Designing a minibinder against an SRPBCC family protein from Sagittula

The surface the binder covers consists of a strand at the target's N-terminus and the helical face beside it. The target is an SRPBCC family protein from an unclassified Sagittula, and the binder is a 68-residue miniprotein whose third strand pairs with that target strand. All structures and outcomes here are computed predictions, untested by experiment.

Target sequence: MTLTIRKSVMLSASKDTVWDHLTRAELLGKWFNPARADLSEGQPYELYNAANDNTLCWGTVEKLSPKDHMRWSFTVSPLNGTMTTVTWDLETVPGGTQLSLVHSGLPEGAEDFAVVLGFDKGWHEFMGRLHEIDKMGLPTPCHELT

Starting binder: QRRNGRVSMRFYRDDRGYYSLVVEYFARDTIVFKSRLEIDPETLAKLTPEQRRALFRLYPEYYRERLQ

This is the structural model for those sequences.
Amino acid sequence: MTLTIRKSVMLSASKDTVWDHLTRAELLGKWFNPARADLSEGQPYELYNAANDNTLCWGTVEKLSPKDHMRWSFTVSPLNGTMTTVTWDLETVPGGTQLSLVHSGLPEGAEDFAVVLGFDKGWHEFMGRLHEIDKMGLPTPCHELT
Amino acid sequence: QRRNGRVSMRFYRDDRGYYSLVVEYFARDTIVFKSRLEIDPETLAKLTPEQRRALFRLYPEYYRERLQ
């Protein structure tokens, strides 16, 4: 038996801009946590705390359909190697982009319940931050060095 | 101007007996953020009173602050 977390947020930015904020290492850091490298299909990823360089969460980018869909395996230290699944979906809608998250495969043991609530609170906080930044205009990535 | 958002919170059981805690934040009449936590009956039954209270307290305060 599993708990499932589902979130969706309406953003005014285009799918291209939203996608960059899910896959570009530094743009992830604008709302979530920066990645150590841009995310690419089939590769491991790590999101980290820039203030102390500690890795916060990690896994593998299991599927990546540009500008539409991404699936991560996902874990954190308190899960002791147990992997969960995070799925991102983007849909063009009137006025912008609907960004949807599904976090599944969550542990059911009483000892992990605080971690599960932490995931739910964290997704709420971070996706809410993305929504707030979007209302001020999400940055469009410049060409690499400009 | 900062405005407290309208937030609805619902807890319901669907036709298959699964529980959903749903929180929706509105700007005017449009849902701009939706959160849903699906909980099977056996998992919900295993929660202590403190865990159940934490589950239901989490959303309204935080959503009102963040989604203005």

Each variant is built on the current lead, the best design so far. Mutations are always in the binder, and residues belong to the binder unless marked as the target's.

1. The first variant combines p.Ala27Glu, p.Phe33Gln and p.Arg36Ile. Ala27 has no stable contact, Phe33 lies against target Lys7, Ser8, Val9 and His124, and Arg36 pairs with target Arg6. Predicted affinity rises, making this the current lead. Glu27 hydrogen-bonds to target His131 and forms a salt bridge with target Lys135, while Gln33 bonds to the backbone of target His124. Ile36 preserves the pairing without placing arginine beside arginine. Any of these could contribute.

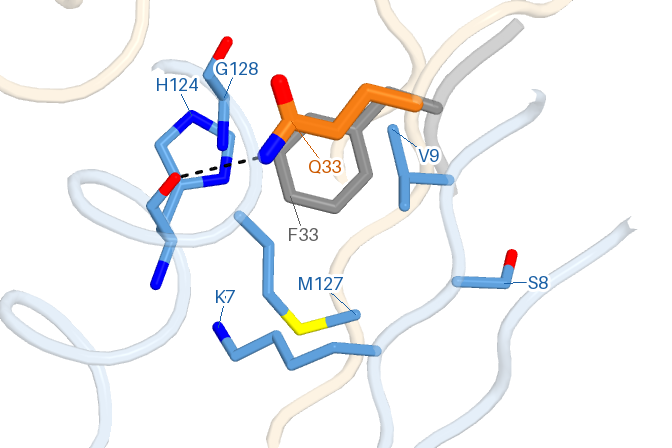
The p.Phe33Gln site with target Lys7, Val9 and His124, showing the old side chain in gray, the new in orange and target residues in blue. Each close-up shows one of several predicted models, with close polar atoms joined by dashes; only those that persist from model to model count as bonds in the text.

2. Next come p.Lys34Glu, p.Asp40Ser and p.Thr43Val. Lys34 pairs with target Ser8, Asp40 grazes target Thr2, and Thr43 rests on target Leu3. The binder is expected to gain affinity, and all three mutations are kept. Ser40 forms backbone hydrogen bonds with target Thr2, Val43 touches target Thr2, Leu3 and Glu108, and Lys46 gains a salt bridge to that glutamate. Longer strand pairing and added nonpolar contact may both help.

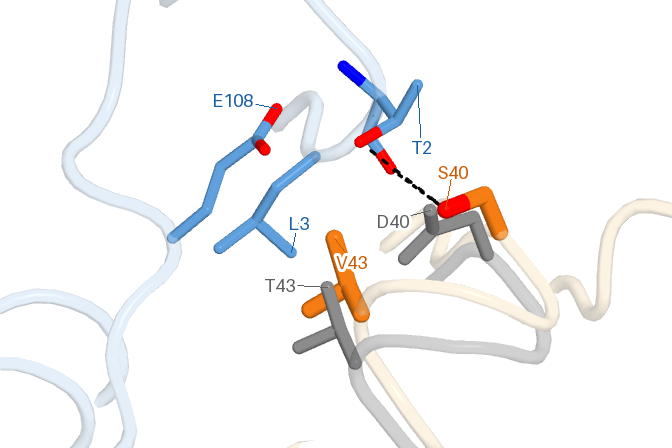
The p.Thr43Val and p.Asp40Ser sites with target Thr2, Leu3 and Glu108.

3. The mutation p.Thr30Arg replaces a third-strand residue with no lasting target contact. Modelled binding is essentially unaltered, so the current lead stands. Arg30 reaches the backbone of target Pro94, but a peripheral hydrogen bond from a flexible side chain probably adds little.

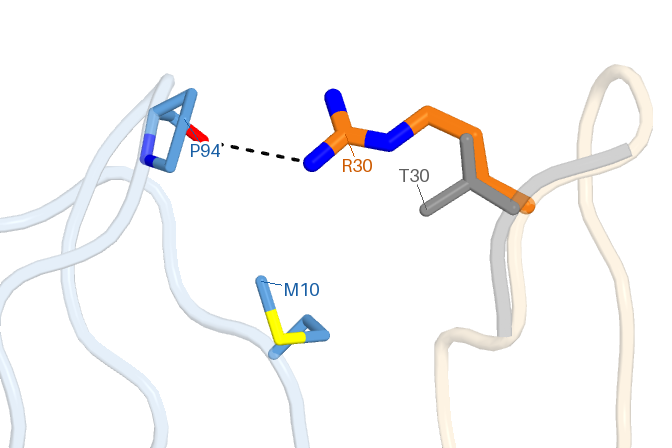
The p.Thr30Arg site with target Met10 and Pro94.

4. This variant carries p.Ser35Glu, p.Lys46Pro and p.Gln51Phe. Ser35 hydrogen-bonds to target Lys7 and His124, Lys46 bridges to target Glu108, and Gln51 bonds to the backbone of target Ala110. Predicted affinity falls sharply. Although Glu35 forms a salt bridge with target Lys7 and Phe51 meets target Phe113, the binder shifts, losing Lys46's bridge and contacts with target His131 and Glu132. Crowding at 35 or proline's disruption of the first helix could be responsible.

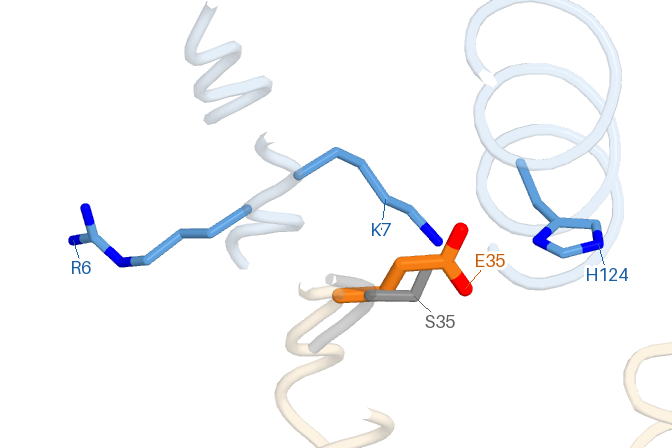
The p.Ser35Glu site with target Arg6, Lys7 and His124.

5. With p.Lys46Tyr, the first-helix lysine that bridges to target Glu108 is changed alone. The binder is expected to lose affinity, and the lysine stays. Tyr46 only brushes target Glu108 and Ala110, so it apparently offers little to replace a charge suited to this acidic neighbor.

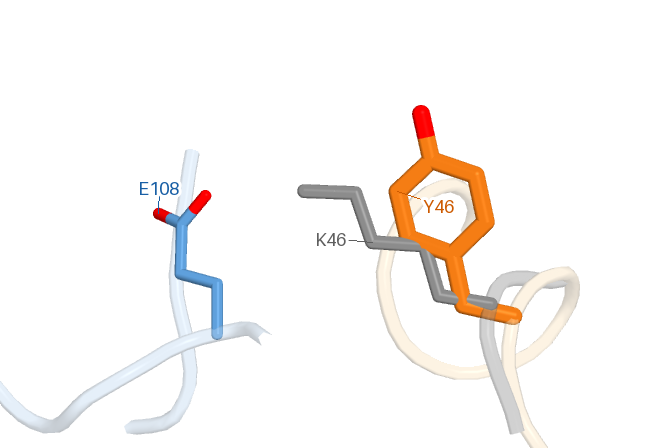
The p.Lys46Tyr site with target Glu108.

6. The mutation p.Glu34Asp shortens a residue whose backbone pairs with target Ser8. Modelled binding is greatly reduced. Asp34 adds hydrogen bonding to that serine, but Ser35 loses its bond to target His124, and contacts with target Glu108 and Lys121 disappear. Aspartate is a poor strand former and may distort the pairing edge.

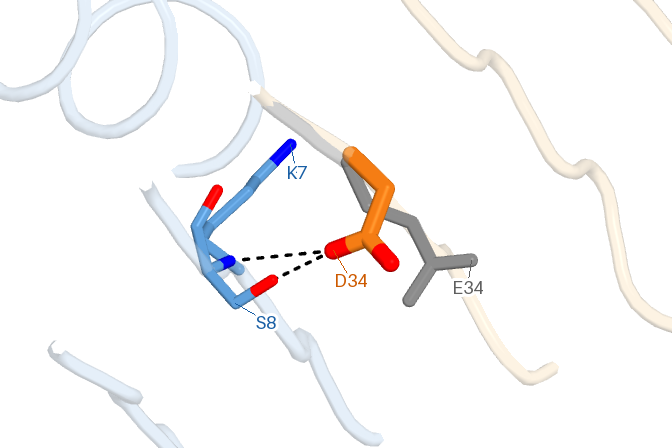
The p.Glu34Asp site with target Lys7 and Ser8.

7. Here p.Asp29Gly accompanies p.Val32Ala. Asp29 is a loop residue without steady target contact, while Val32 pairs with target Met10 and touches target His131. Predicted affinity rises, giving a new current lead. Ala32 keeps both interactions, and Leu58 settles against target Leu117, Asp120 and Lys121. Glycine may ease the turn, or alanine may allow a closer fit. The salt bridges of Glu38 and Lys46 vanish, so neither seems essential.

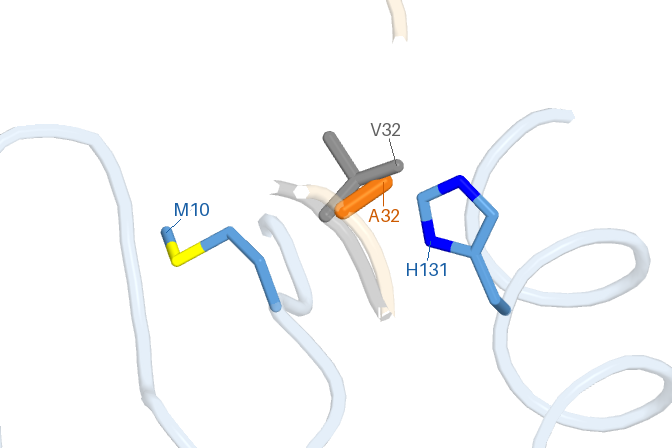
The p.Val32Ala site with target Met10 and His131.

8. Now take p.Arg3Phe, p.Tyr25Phe and p.Gln33Lys. Arg3 forms a salt bridge with target Glu132, Tyr25 skims target His131 and Glu132, and Gln33 bonds to the backbone of target His124. The binder is expected to lose affinity. Phe25 reaches target His124 and Lys33 lies against target Val9 and His131, but the bridge and Gln33's bond are gone, as is Glu27's bond to target His131. These polar losses plausibly outweigh the new packing.

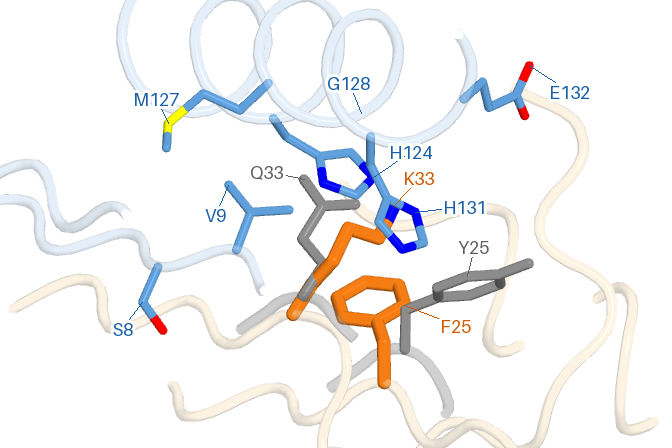
The p.Gln33Lys and p.Tyr25Phe sites with target Val9, His124, His131 and Glu132.

9. The pair p.Ala32His and p.Ser35Phe alters the third strand, where Ala32 meets target Met10 and His131, and Ser35 bonds to target Lys7 and His124. Modelled binding is severely reduced, and no reliable binding arrangement emerges. Either ring may be too bulky, and phenylalanine cannot make serine's side-chain hydrogen bonds.

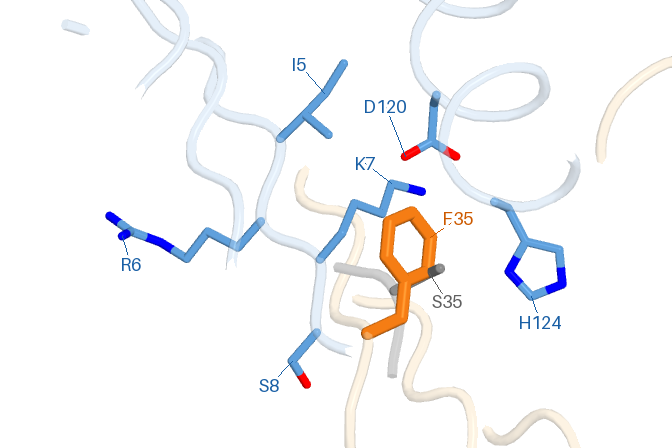
The p.Ser35Phe site, with the variant overlaid on the earlier design's pose, beside target Lys7, Asp120 and His124.

10. With p.Arg3Ser and p.Gln33Leu, we return to the partners of target Glu132 and His124, respectively. Predicted affinity falls steeply. Ser3 makes no stable contact, and Leu33 touches target Val9 and His124 without hydrogen bonding. Glu27 again loses its bond to target His131. This echoes variant 8 and suggests that Arg3, Gln33 or both anchor this end, though neither is changed alone.

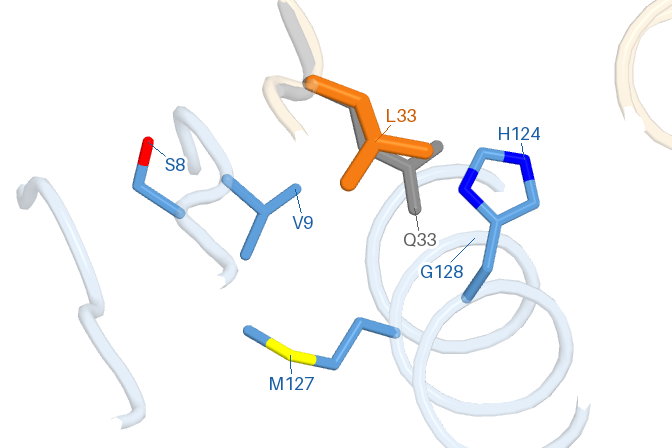
The p.Gln33Leu site with target Val9, His124 and Met127.

11. This variant combines p.Tyr25Leu, p.Glu34Lys and p.Leu47Tyr. Tyr25 lightly contacts target His131 and Glu132, Glu34 pairs with target Ser8, and Leu47 rests on target Phe113. The binder is expected to roughly match the current lead, which is retained. Leu25 makes no steady contact, Lys34 keeps the pairing, and Tyr47 adds contact with target Ala110. The Glu38 and Lys46 bridges return without net benefit. Position 34 seems to accept a long side chain of either charge.

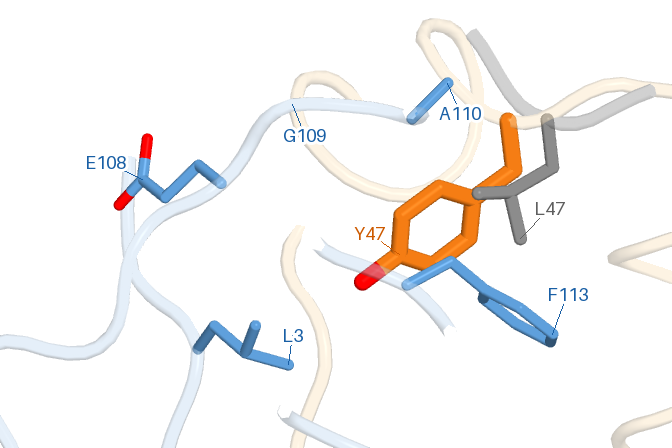
The p.Leu47Tyr site with target Ala110 and Phe113.

12. The mutation p.Leu44Tyr changes a first-helix residue with no persistent target contact. Modelled binding is enhanced, and the tyrosine is carried forward. Tyr44 has no steady contact either, so the interface does not explain the gain; an effect on the binder's own fold is possible.

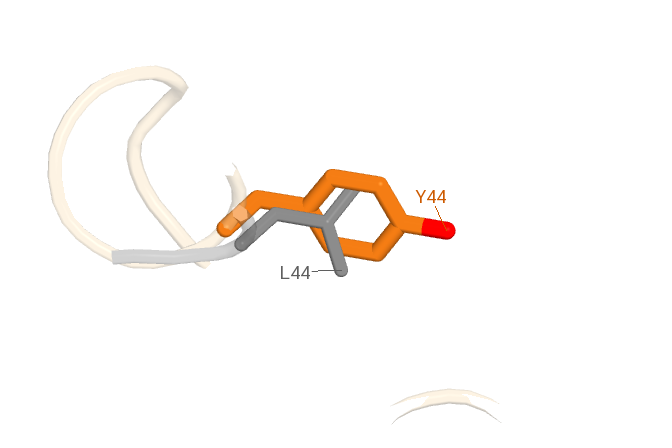
The p.Leu44Tyr site, with no target residue near enough to draw.

13. Next are p.Tyr12Glu, p.Arg57Asp and p.Glu61Asp. Of the old residues, only Glu61 engages the target, bridging to target Lys121 while lying near target Glu125. Predicted affinity rises, and this becomes the current lead. None of the new side chains holds a target contact, but Tyr59 now leans on target Asp120 and Tyr62 on target Lys121, while Leu58 loses some contacts. Relief of repulsion from target Glu125 or a resettled second helix might contribute.

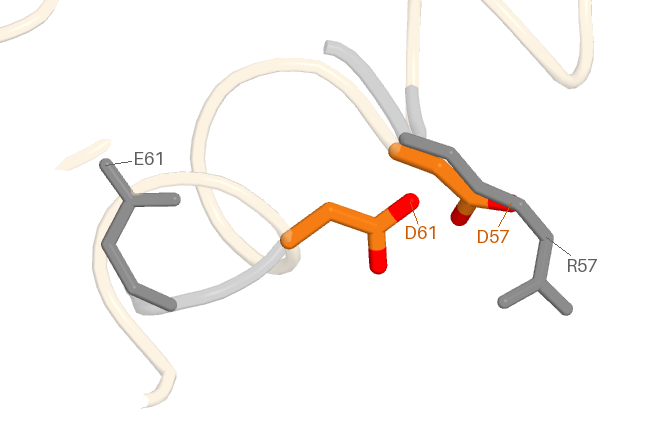
The p.Glu61Asp and p.Arg57Asp sites, with the old binder overlaid on the new pose and no target residue near enough to draw.

14. The mutation p.Leu37His changes a third-strand residue in light contact with target Leu3, Thr4, Ile5, Val116, Leu117 and Asp120. The binder is expected to lose much of its affinity, and its placement becomes uncertain. A polar ring probably fits poorly in this largely hydrophobic space between the target's strand and helix.

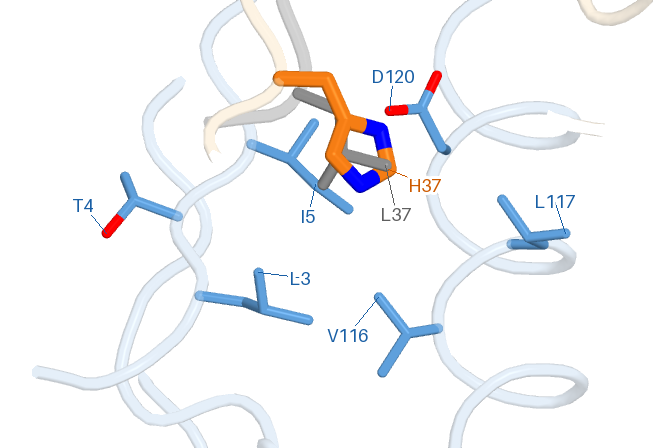
The p.Leu37His site with target Leu3, Ile5, Val116, Leu117 and Asp120.

15. Now consider p.Ile36Trp, p.Val43His and p.Tyr62His. Ile36 pairs with target Arg6, Val43 touches target Thr2 and Leu3, and Tyr62 lies across target Lys121, His124 and Glu125. Modelled binding is reduced. Trp36 adds packing against target Arg6 and His43 touches target Leu3 and Glu108, but His62 has no stable contact, and Tyr59 and Tyr63 each lose some packing. A weaker hold on the helical face is a plausible cause.

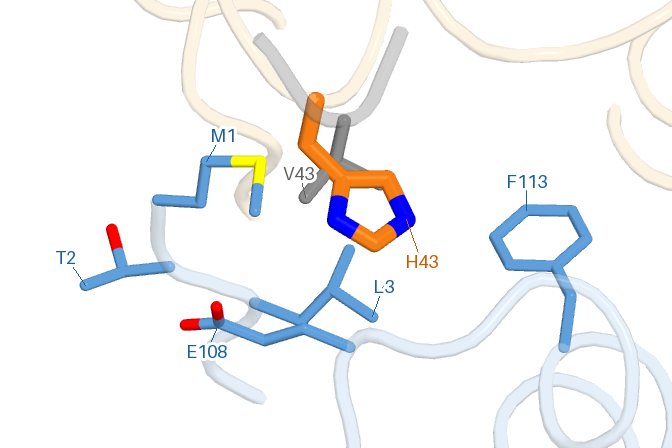
The p.Val43His site with target Thr2, Leu3 and Glu108.

16. This variant carries p.Val23Ala, p.Glu27Lys and p.Ile39Val. Val23 touches target His124, Glu27 engages target His131 and Lys135, and Ile39 rests on target Leu3. Predicted affinity falls sharply. Val39 keeps its contact, but Ala23 does not. Lys27 bridges to target Glu132 while facing the like charge of target Lys135, and Arg3 loses its own bridge to that glutamate. Charge reversal and lost packing may both matter.

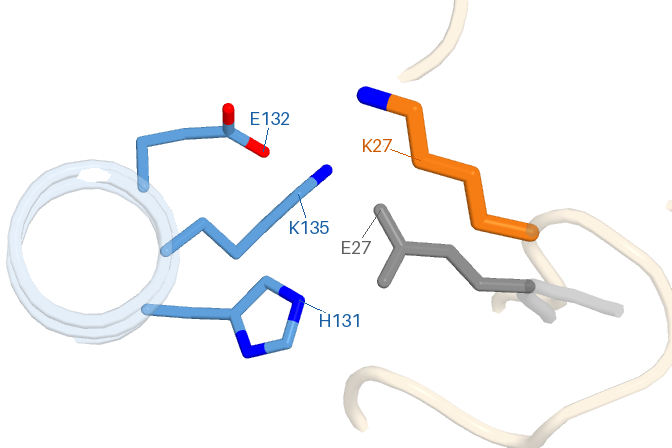
The p.Glu27Lys site with target His131, Glu132 and Lys135.

The best design overall is variant 13, which also carries the mutations of variants 1, 2, 7 and 12. It is predicted to bind far better than the starting design, with a confidently modelled interface.

Final binder: QRRNGRVSMRFERDDRGYYSLVVEYFERGTIAQESILEISPEVYAKLTPEQRRALFDLYPDYYRERLQ

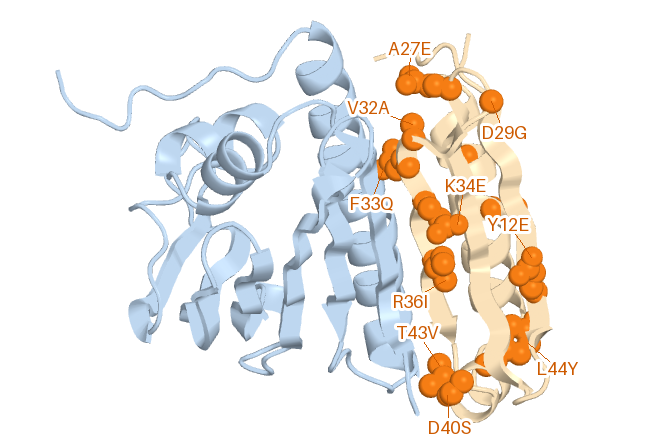
The final complex, with the target in pale blue, the binder in pale orange and side chains that differ from the start as orange spheres.

The predictions favor a binder whose backbone, from positions 32 to 40, pairs with the target strand from Met10 to Thr2. Along this edge they favor small residues at 32 and 35, glutamate or lysine at 34, and leucine at 37. Nonpolar side chains at 39 and 43 cover target Leu3, and those at 47 and 55 cover target Phe113.

On the helical face, the favored design spreads Leu58, Tyr59, Tyr62 and Tyr63 across target Leu117 to Glu125. Gln33 and Ser35 hydrogen-bond to target His124, Glu27 meets target His131 and Lys135, and Arg3 meets target Glu132, though evidence for these positions comes from combined mutations.

The clearest substitutions to avoid are aspartate at 34, histidine at 37 and tyrosine at 46, each of which lowers predicted affinity alone. Bulk at 32 or 35, proline at 46, histidine at 62, lysine at 27, and replacing Arg3 or Gln33 are also suspect.